The target is a DUF342 domain-containing protein from Streptosporangiales, possibly a single domain of it.

Target sequence: MSIEDEIRQVEEDLARLRAENKDMRDQIRTMGATDQIEISAMISQSDEQLELIAELERRRDRLMEKQKEEGAH

Starting nanobody, numbered sequentially along the chain: QVQLVESGGGLVQPGGSLRLSCAASGIIGRIPLMGWYRQAPGKQRELVARSIRGIGTNYADSVKGRFTISRDNDKSTVYLQMNSLKPEDTAVYYCNIVTKNPGTGEDEESWGQGTQVTVSS

Predicted starting complex, target first:
Amino acid sequence: MSIEDEIRQVEEDLARLRAENKDMRDQIRTMGATDQIEISAMISQSDEQLELIAELERRRDRLMEKQKEEGAH
Amino acid sequence: QVQLVESGGGLVQPGGSLRLSCAASGIIGRIPLMGWYRQAPGKQRELVARSIRGIGTNYADSVKGRFTISRDNDKSTVYLQMNSLKPEDTAVYYCNIVTKNPGTGEDEESWGQGTQVTVSS
């Protein structure tokens, strides 16, 4: 898999995860007054997903640096 | 054990302001969910304001533009700034938080004992 292909795969995964996270956050905003425990559980799920997104962002940035270095030669 | 102490209630004239405080102790880690509820005599307890970490806030329609929930990141304290108070805001106000139980990992809801707010001329 080329560096370009790896970057494309990571960007596709980021787009999907960001959309899922947004959907989860939008659901939380509409939840009722008595849903406190369920909201807290969903916040935990969102936090875990944000950590995964941050890891993928770091991987994408590293791959983009590697692509630049190879292109400079 | 999580313990919540509310303060800042009292008697105030219509149009006045109060600031409620809820100091939390016995908490480990970040607090995902904090809020204020109120209960007037003969009524059910209702959500007034809720702060949801990473998401934003919910306000009851009856208090939007007049009340503001906030937190002090350094003190484990949540506030409710109440402006333009009306007689219909008269109630006992309760602090509510949800945290993780350190022994079980399960979410736990905790309530304060309440502070009285009375808006009357």

All structures and binding effects here are computed, not measured.

Q: In the nanobody, I55 (CDR2) lies against the target's R25, I28 and R29, and N96 (CDR3) hydrogen-bonds to its Q36. How does I55L/N96G fare?

A: Predicted binding is reduced, so the starting sequence remains the working design. The mutant cannot be placed reliably. Glycine cannot make the side-chain bond and leucine reshapes a hydrophobic contact, so either could be responsible.

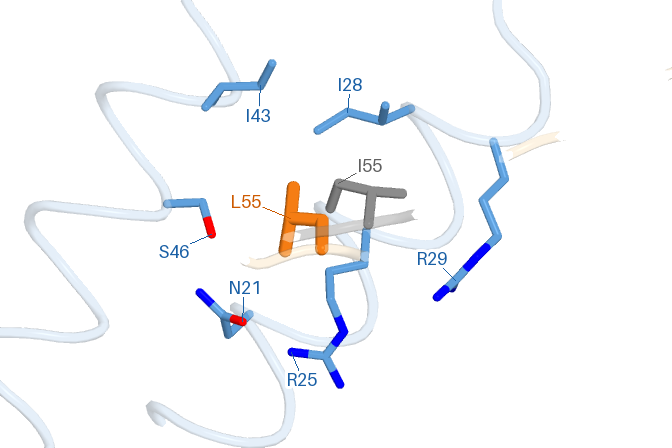
I55L near the target's R25, I28 and R29, with the old side chain gray, the new one orange and target residues blue. Only one of the repeated predictions is pictured each time, with dashes for its possible hydrogen bonds; only those that persist from model to model count as bonds in the text.

Q: The backbone of G54, in CDR2, hydrogen-bonds to the target's R25. What does G54F do?

A: The mutant ranks worse, and its pose is uncertain. A large aromatic ring may be hard to accommodate in this loop.

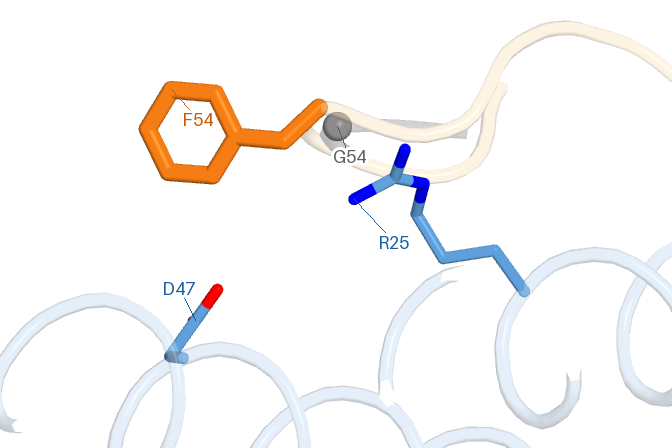
G54F with the target's R25 and D47.

Q: What if N96, the partner of the target's Q36, changes alone, as N96R?

A: This is a poorer predicted binder, with no dependable pose. Arginine can donate hydrogen bonds, but it is probably too long for a space that suits asparagine.

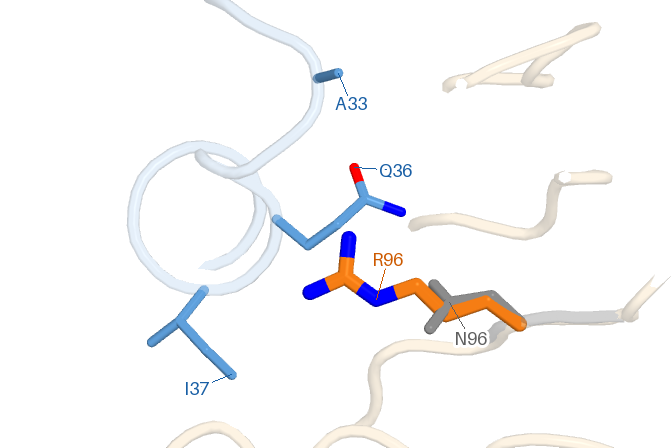
N96R laid onto the earlier design's pose, beside the target's A33, Q36 and I37.

Q: L33, in CDR1, rests on the target's Q36 and I39. How does L33F compare?

A: By the model, it is less likely to bind. No clear pose emerges. Phenylalanine is still hydrophobic, so its size or shape is the likelier problem.

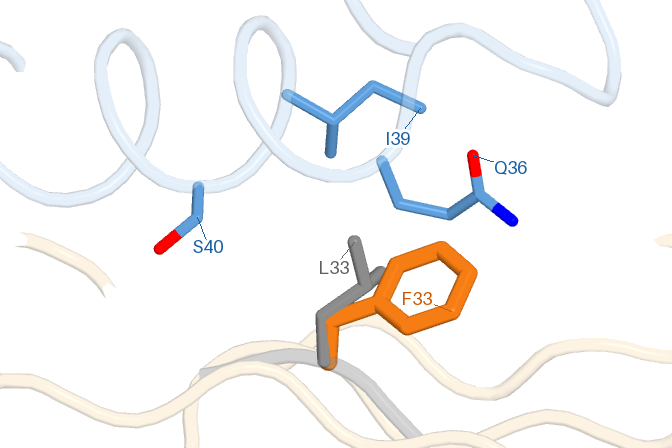
L33F by the target's Q36, I39 and S40.

Q: D107, in CDR3, touches the target's I37 and S40 and hydrogen-bonds to that serine. What follows from D107H?

A: Predicted binding is improved, and this becomes the working design. Histidine keeps those contacts and adds the target's A41, although the nanobody's Y37 stops nestling against the target's Q36. A largely neutral ring probably suits this partly hydrophobic helix surface better than a carboxylate does.

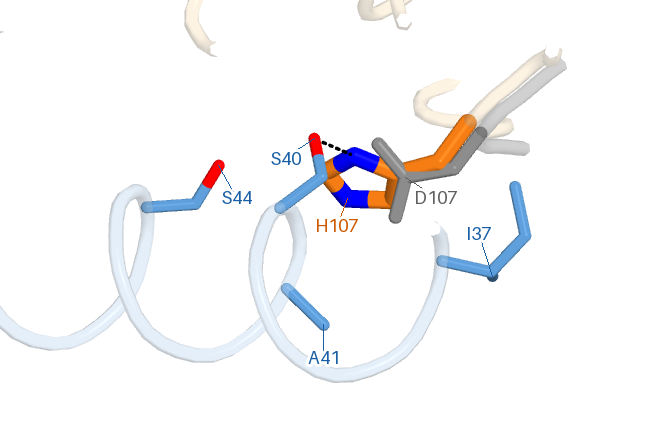
D107H with the target's I37, S40, A41 and S44.

Q: L33 now contacts the target's Q36, I39 and I43. R50, in CDR2, hydrogen-bonds to the target's Q36 and to the backbone of its M31 and G32. What about L33H/R50V?

A: The mutant ranks far worse and has no trustworthy pose. Histidine makes a hydrophobic position polar, and valine cannot form arginine's bonds. This pairing does not separate the two effects.

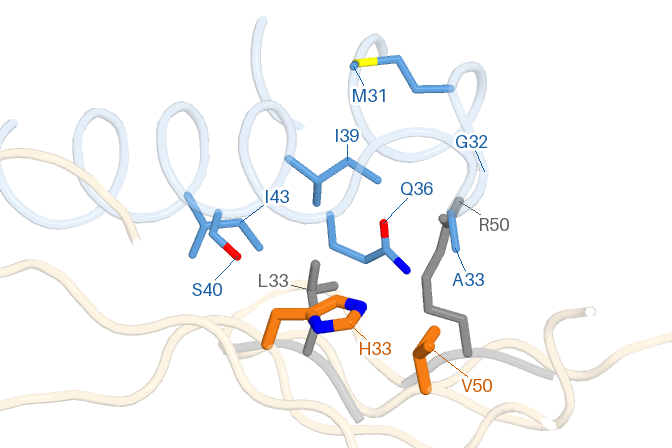
L33H/R50V near the target's M31, G32, Q36 and I39.

Q: R53, in CDR2, only grazes the target's I43 in the working design. Does R53S matter?

A: Predicted binding is reduced. Serine makes no lasting contact, and so small a change explains little. In the starting design R53 forms a salt bridge with the target's D47, so its positive charge may still be useful.

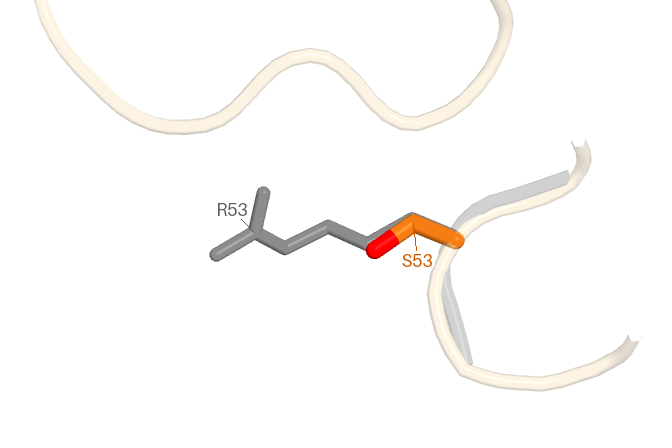
R53S, with no target residue close enough to be drawn.

Q: R50 bonds to the target's M31, G32 and Q36. What does R50V do alone?

A: It makes a much poorer predicted binder, which the model cannot place with confidence. This mutation is enough for a large loss, probably because short, nonpolar valine leaves the backbone of the target's loop without its partner.

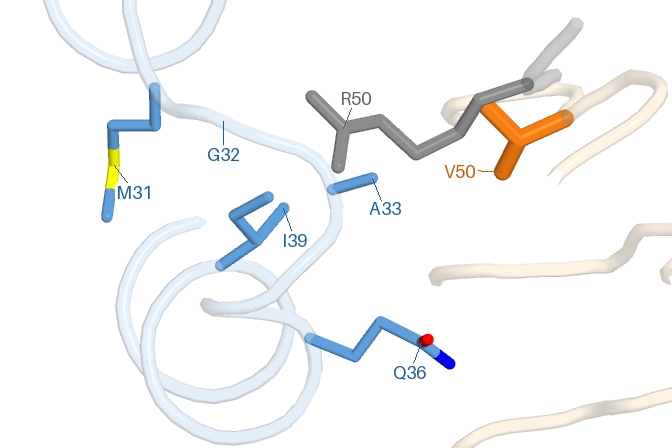
R50V facing the target's M31, G32 and Q36.

Q: Methionine is long and flexible, like arginine. How does R50M fare at those same target residues?

A: Predicted binding is greatly reduced, and the pose is unresolved. Length alone seems insufficient without the hydrogen-bond donors of arginine's guanidinium group.

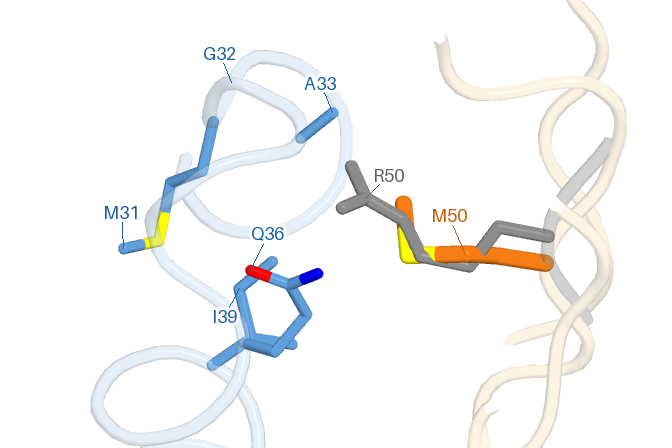
R50M beside the target's M31, G32 and Q36.

Q: L33 sits against the target's Q36, I39 and I43, while N58 (CDR2) hydrogen-bonds to the backbone of its R29. What is the effect of L33D/N58W?

A: The mutant is far less likely to bind, by the model, and has no reliable pose. A charge beside the target's isoleucines could be costly, as could replacing a small amide with bulky tryptophan. Neither is isolated here.

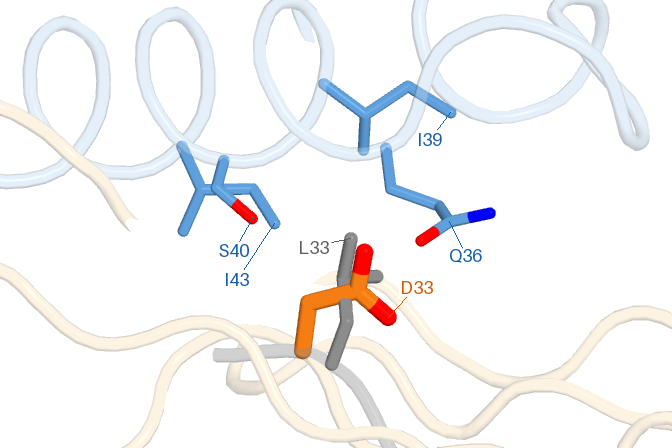
L33D with the target's Q36, I39, S40 and I43.

Q: P32, in CDR1, lightly brushes the target's S40 and I43. What happens with P32N?

A: It ranks better and becomes the working design. Asparagine sits against both residues and hydrogen-bonds to the side chain and backbone of the target's S40. The nanobody's R30 also gains a salt bridge with the target's D47. The amide supplies bonds that proline cannot, and removing proline may let the loop adjust.

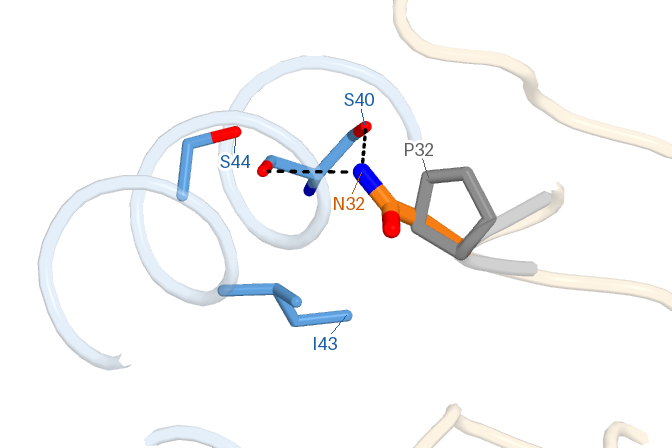
P32N by the target's S40, I43 and S44.

Q: Tyrosine carries a hydrogen-bonding hydroxyl. How does R50Y compare with arginine, which engages the target's M31, G32 and Q36?

A: It ranks far worse, without a convincing pose. A hydroxyl on a rigid ring probably cannot match arginine's spread of donors or its charge.

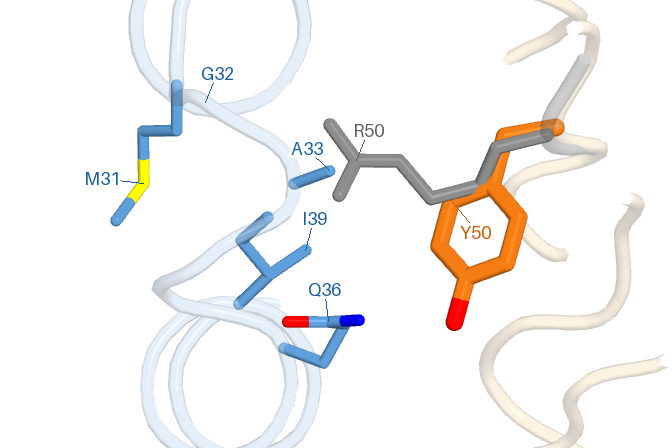
R50Y near the target's M31, G32 and Q36.

Q: In CDR2, I52 leans on the target's I28 and I43, and the G54 backbone bonds to its R25. What does I52L/G54D do?

A: The result is a better predicted binder and the new working design. L52 keeps only the target's I28, and D54 has no persistent contact. However, the nanobody's I55 gains contact with the target's I43 and a backbone hydrogen bond to its R29, while the nanobody's N32 bonds to the target's S44. The benefit may come from the loops resettling, though this mutant alone credits neither mutation.

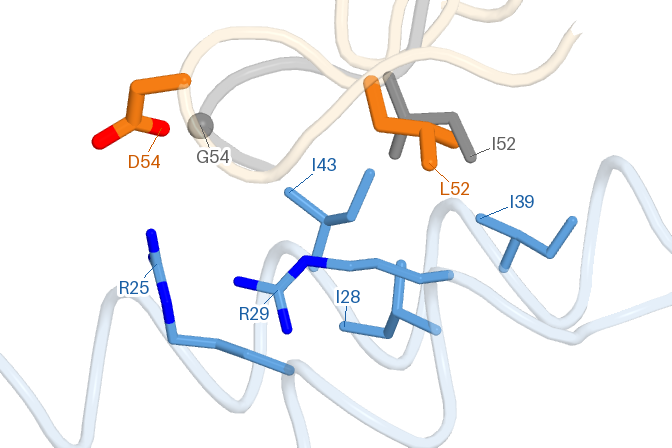
I52L/G54D with the target's R25, I28, R29 and I43.

Q: L33 covers the target's Q36, I39 and I43, and R50 bonds to its M31, G32 and Q36. What if both shrink, in L33S/R50A?

A: Predicted binding is sharply reduced. S33 hydrogen-bonds to the target's Q36, which A50 hardly reaches. The nanobody's Y37 loses its hydrogen bonds to the target's A33 and Q36, and the nanobody's L52 shifts from the target's I28 to I39. Framework residues Y37 and L47 now press against the target's Q36, but that apparently cannot replace the lost network.

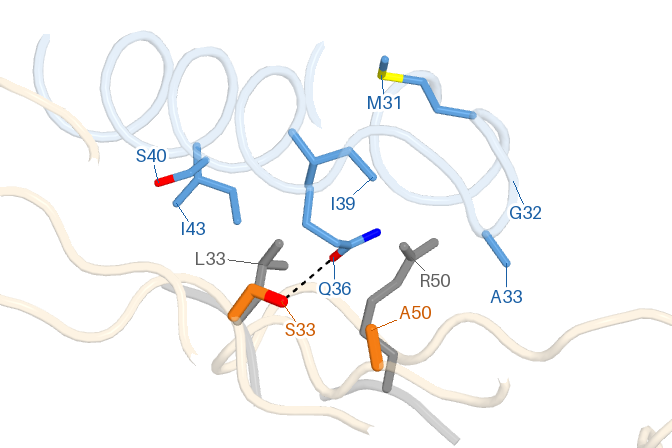
L33S/R50A around the target's M31, G32, Q36 and I39.

Q: R30 (CDR1) forms a salt bridge with the target's D47. H107 touches the target's I37, S40 and A41 and bonds to that serine. How does R30K/H107Y rank?

A: It ranks worse. Lysine keeps the salt bridge, and tyrosine covers the same surface but hydrogen-bonds to the target's S44 instead of S40. That switch may matter, but the contacts are too similar to settle the cause.

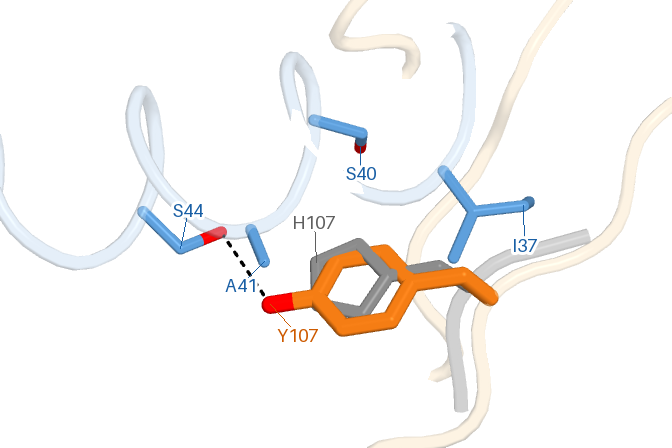
H107Y with the target's I37, S40, A41 and S44.

Q: T99, in CDR3, makes only faint contact with the target's S40. What comes of T99K?

A: Predicted binding is essentially unchanged, and the working design keeps threonine. Lysine finds no consistent partner, suggesting that this side chain contributes little to the interface.

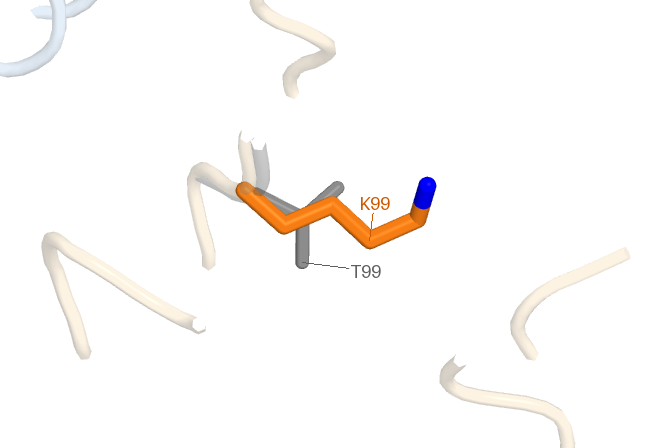
T99K, with no target residue near enough to be shown.

Q: D54 has no stable contact with the target. What happens on reverting it with D54G?

A: By the model, binding becomes less likely. Glycine just grazes the target's R25. The nanobody's L33 gains the target's S40, but its I55 loses the target's I43. Aspartate therefore helps when L52 is present, perhaps by shaping the loop or through attraction to the target's nearby R25.

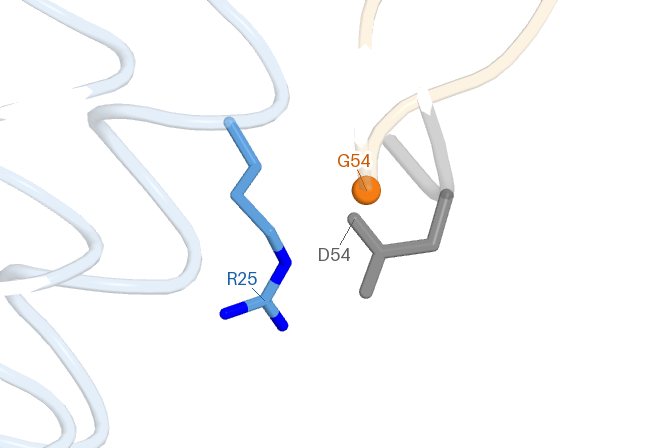
D54G beside the target's R25.

Q: L33 meets the target's Q36, I39 and I43, and R50 bonds to its M31, G32 and Q36. How does L33Y/R50H fare?

A: This is a poorer predicted binder. Y33 keeps the target's Q36 and I39 but loses I43, and H50 only skims the target's M31 and G32. The nanobody's E109 also loses contact with the target's Q36. Histidine is probably too short to make arginine's bonds, though tyrosine's share in the result is unknown.

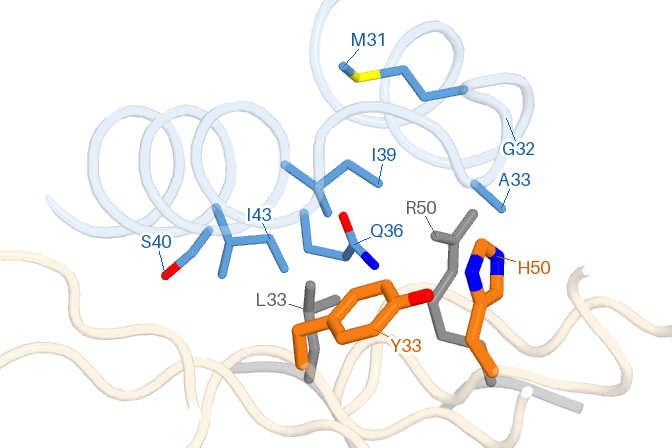
L33Y/R50H near the target's M31, G32, Q36 and I39.

Q: L33 still touches the target's Q36, I39 and I43. What does L33F do in the present working design?

A: Predicted binding is greatly reduced. Phenylalanine keeps those contacts and adds the target's S40. The nanobody's Y37 settles against the target's Q36, and its D54 gains a salt bridge with the target's R25. Yet the nanobody's R50 loses its bond to the target's Q36, and its V98 loses the target's S40. The ring probably crowds neighbors whose contacts matter more than the new ones.

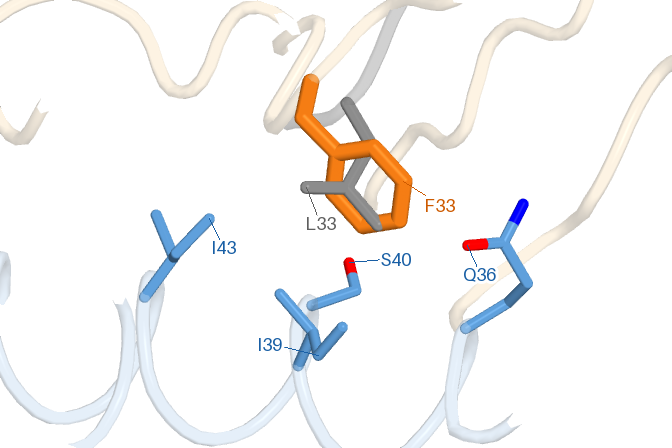
L33F among the target's Q36, I39, S40 and I43.

The best design overall carries P32N/I52L/G54D/D107H. It ranks far better than the start, and its predicted interface is moderately confident.

Final sequence: QVQLVESGGGLVQPGGSLRLSCAASGIIGRINLMGWYRQAPGKQRELVARSLRDIGTNYADSVKGRFTISRDNDKSTVYLQMNSLKPEDTAVYYCNIVTKNPGTGEHEESWGQGTQVTVSS

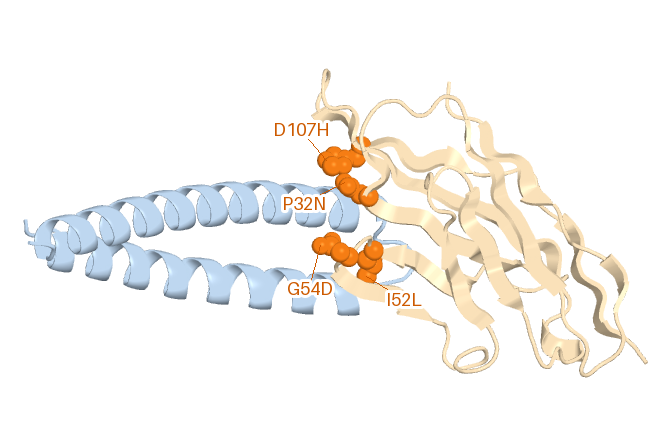
The final complex, with the target pale blue, the nanobody pale orange and side chains that differ from the start as orange spheres.

For this target, the predictions favor hydrogen bonds to the M31–A33 loop and neighboring Q36. The nanobody supplies them through R50, Y37 and N96. R50 appears especially important, since valine, methionine and tyrosine each bring a large predicted loss.

Along the target's helix from Q36 to S44, they favor closely fitting side chains on the nanobody: leucine at 33, an amide at 32 and histidine at 107, the latter two both bonding to the target's S40. The nanobody's L52 and I55 provide aliphatic cover for the target's I28, while its R30 and R53 pair with the target's D47. Aspartate is preferred to glycine at nanobody position 54 alongside L52, even without a direct contact.

On the nanobody, the predictions argue against replacing R50, putting phenylalanine at 33 or 54, placing arginine at 96 or trimming R53 to serine. Added contacts seem to help only when the network around the target's Q36 keeps its hydrogen bonds.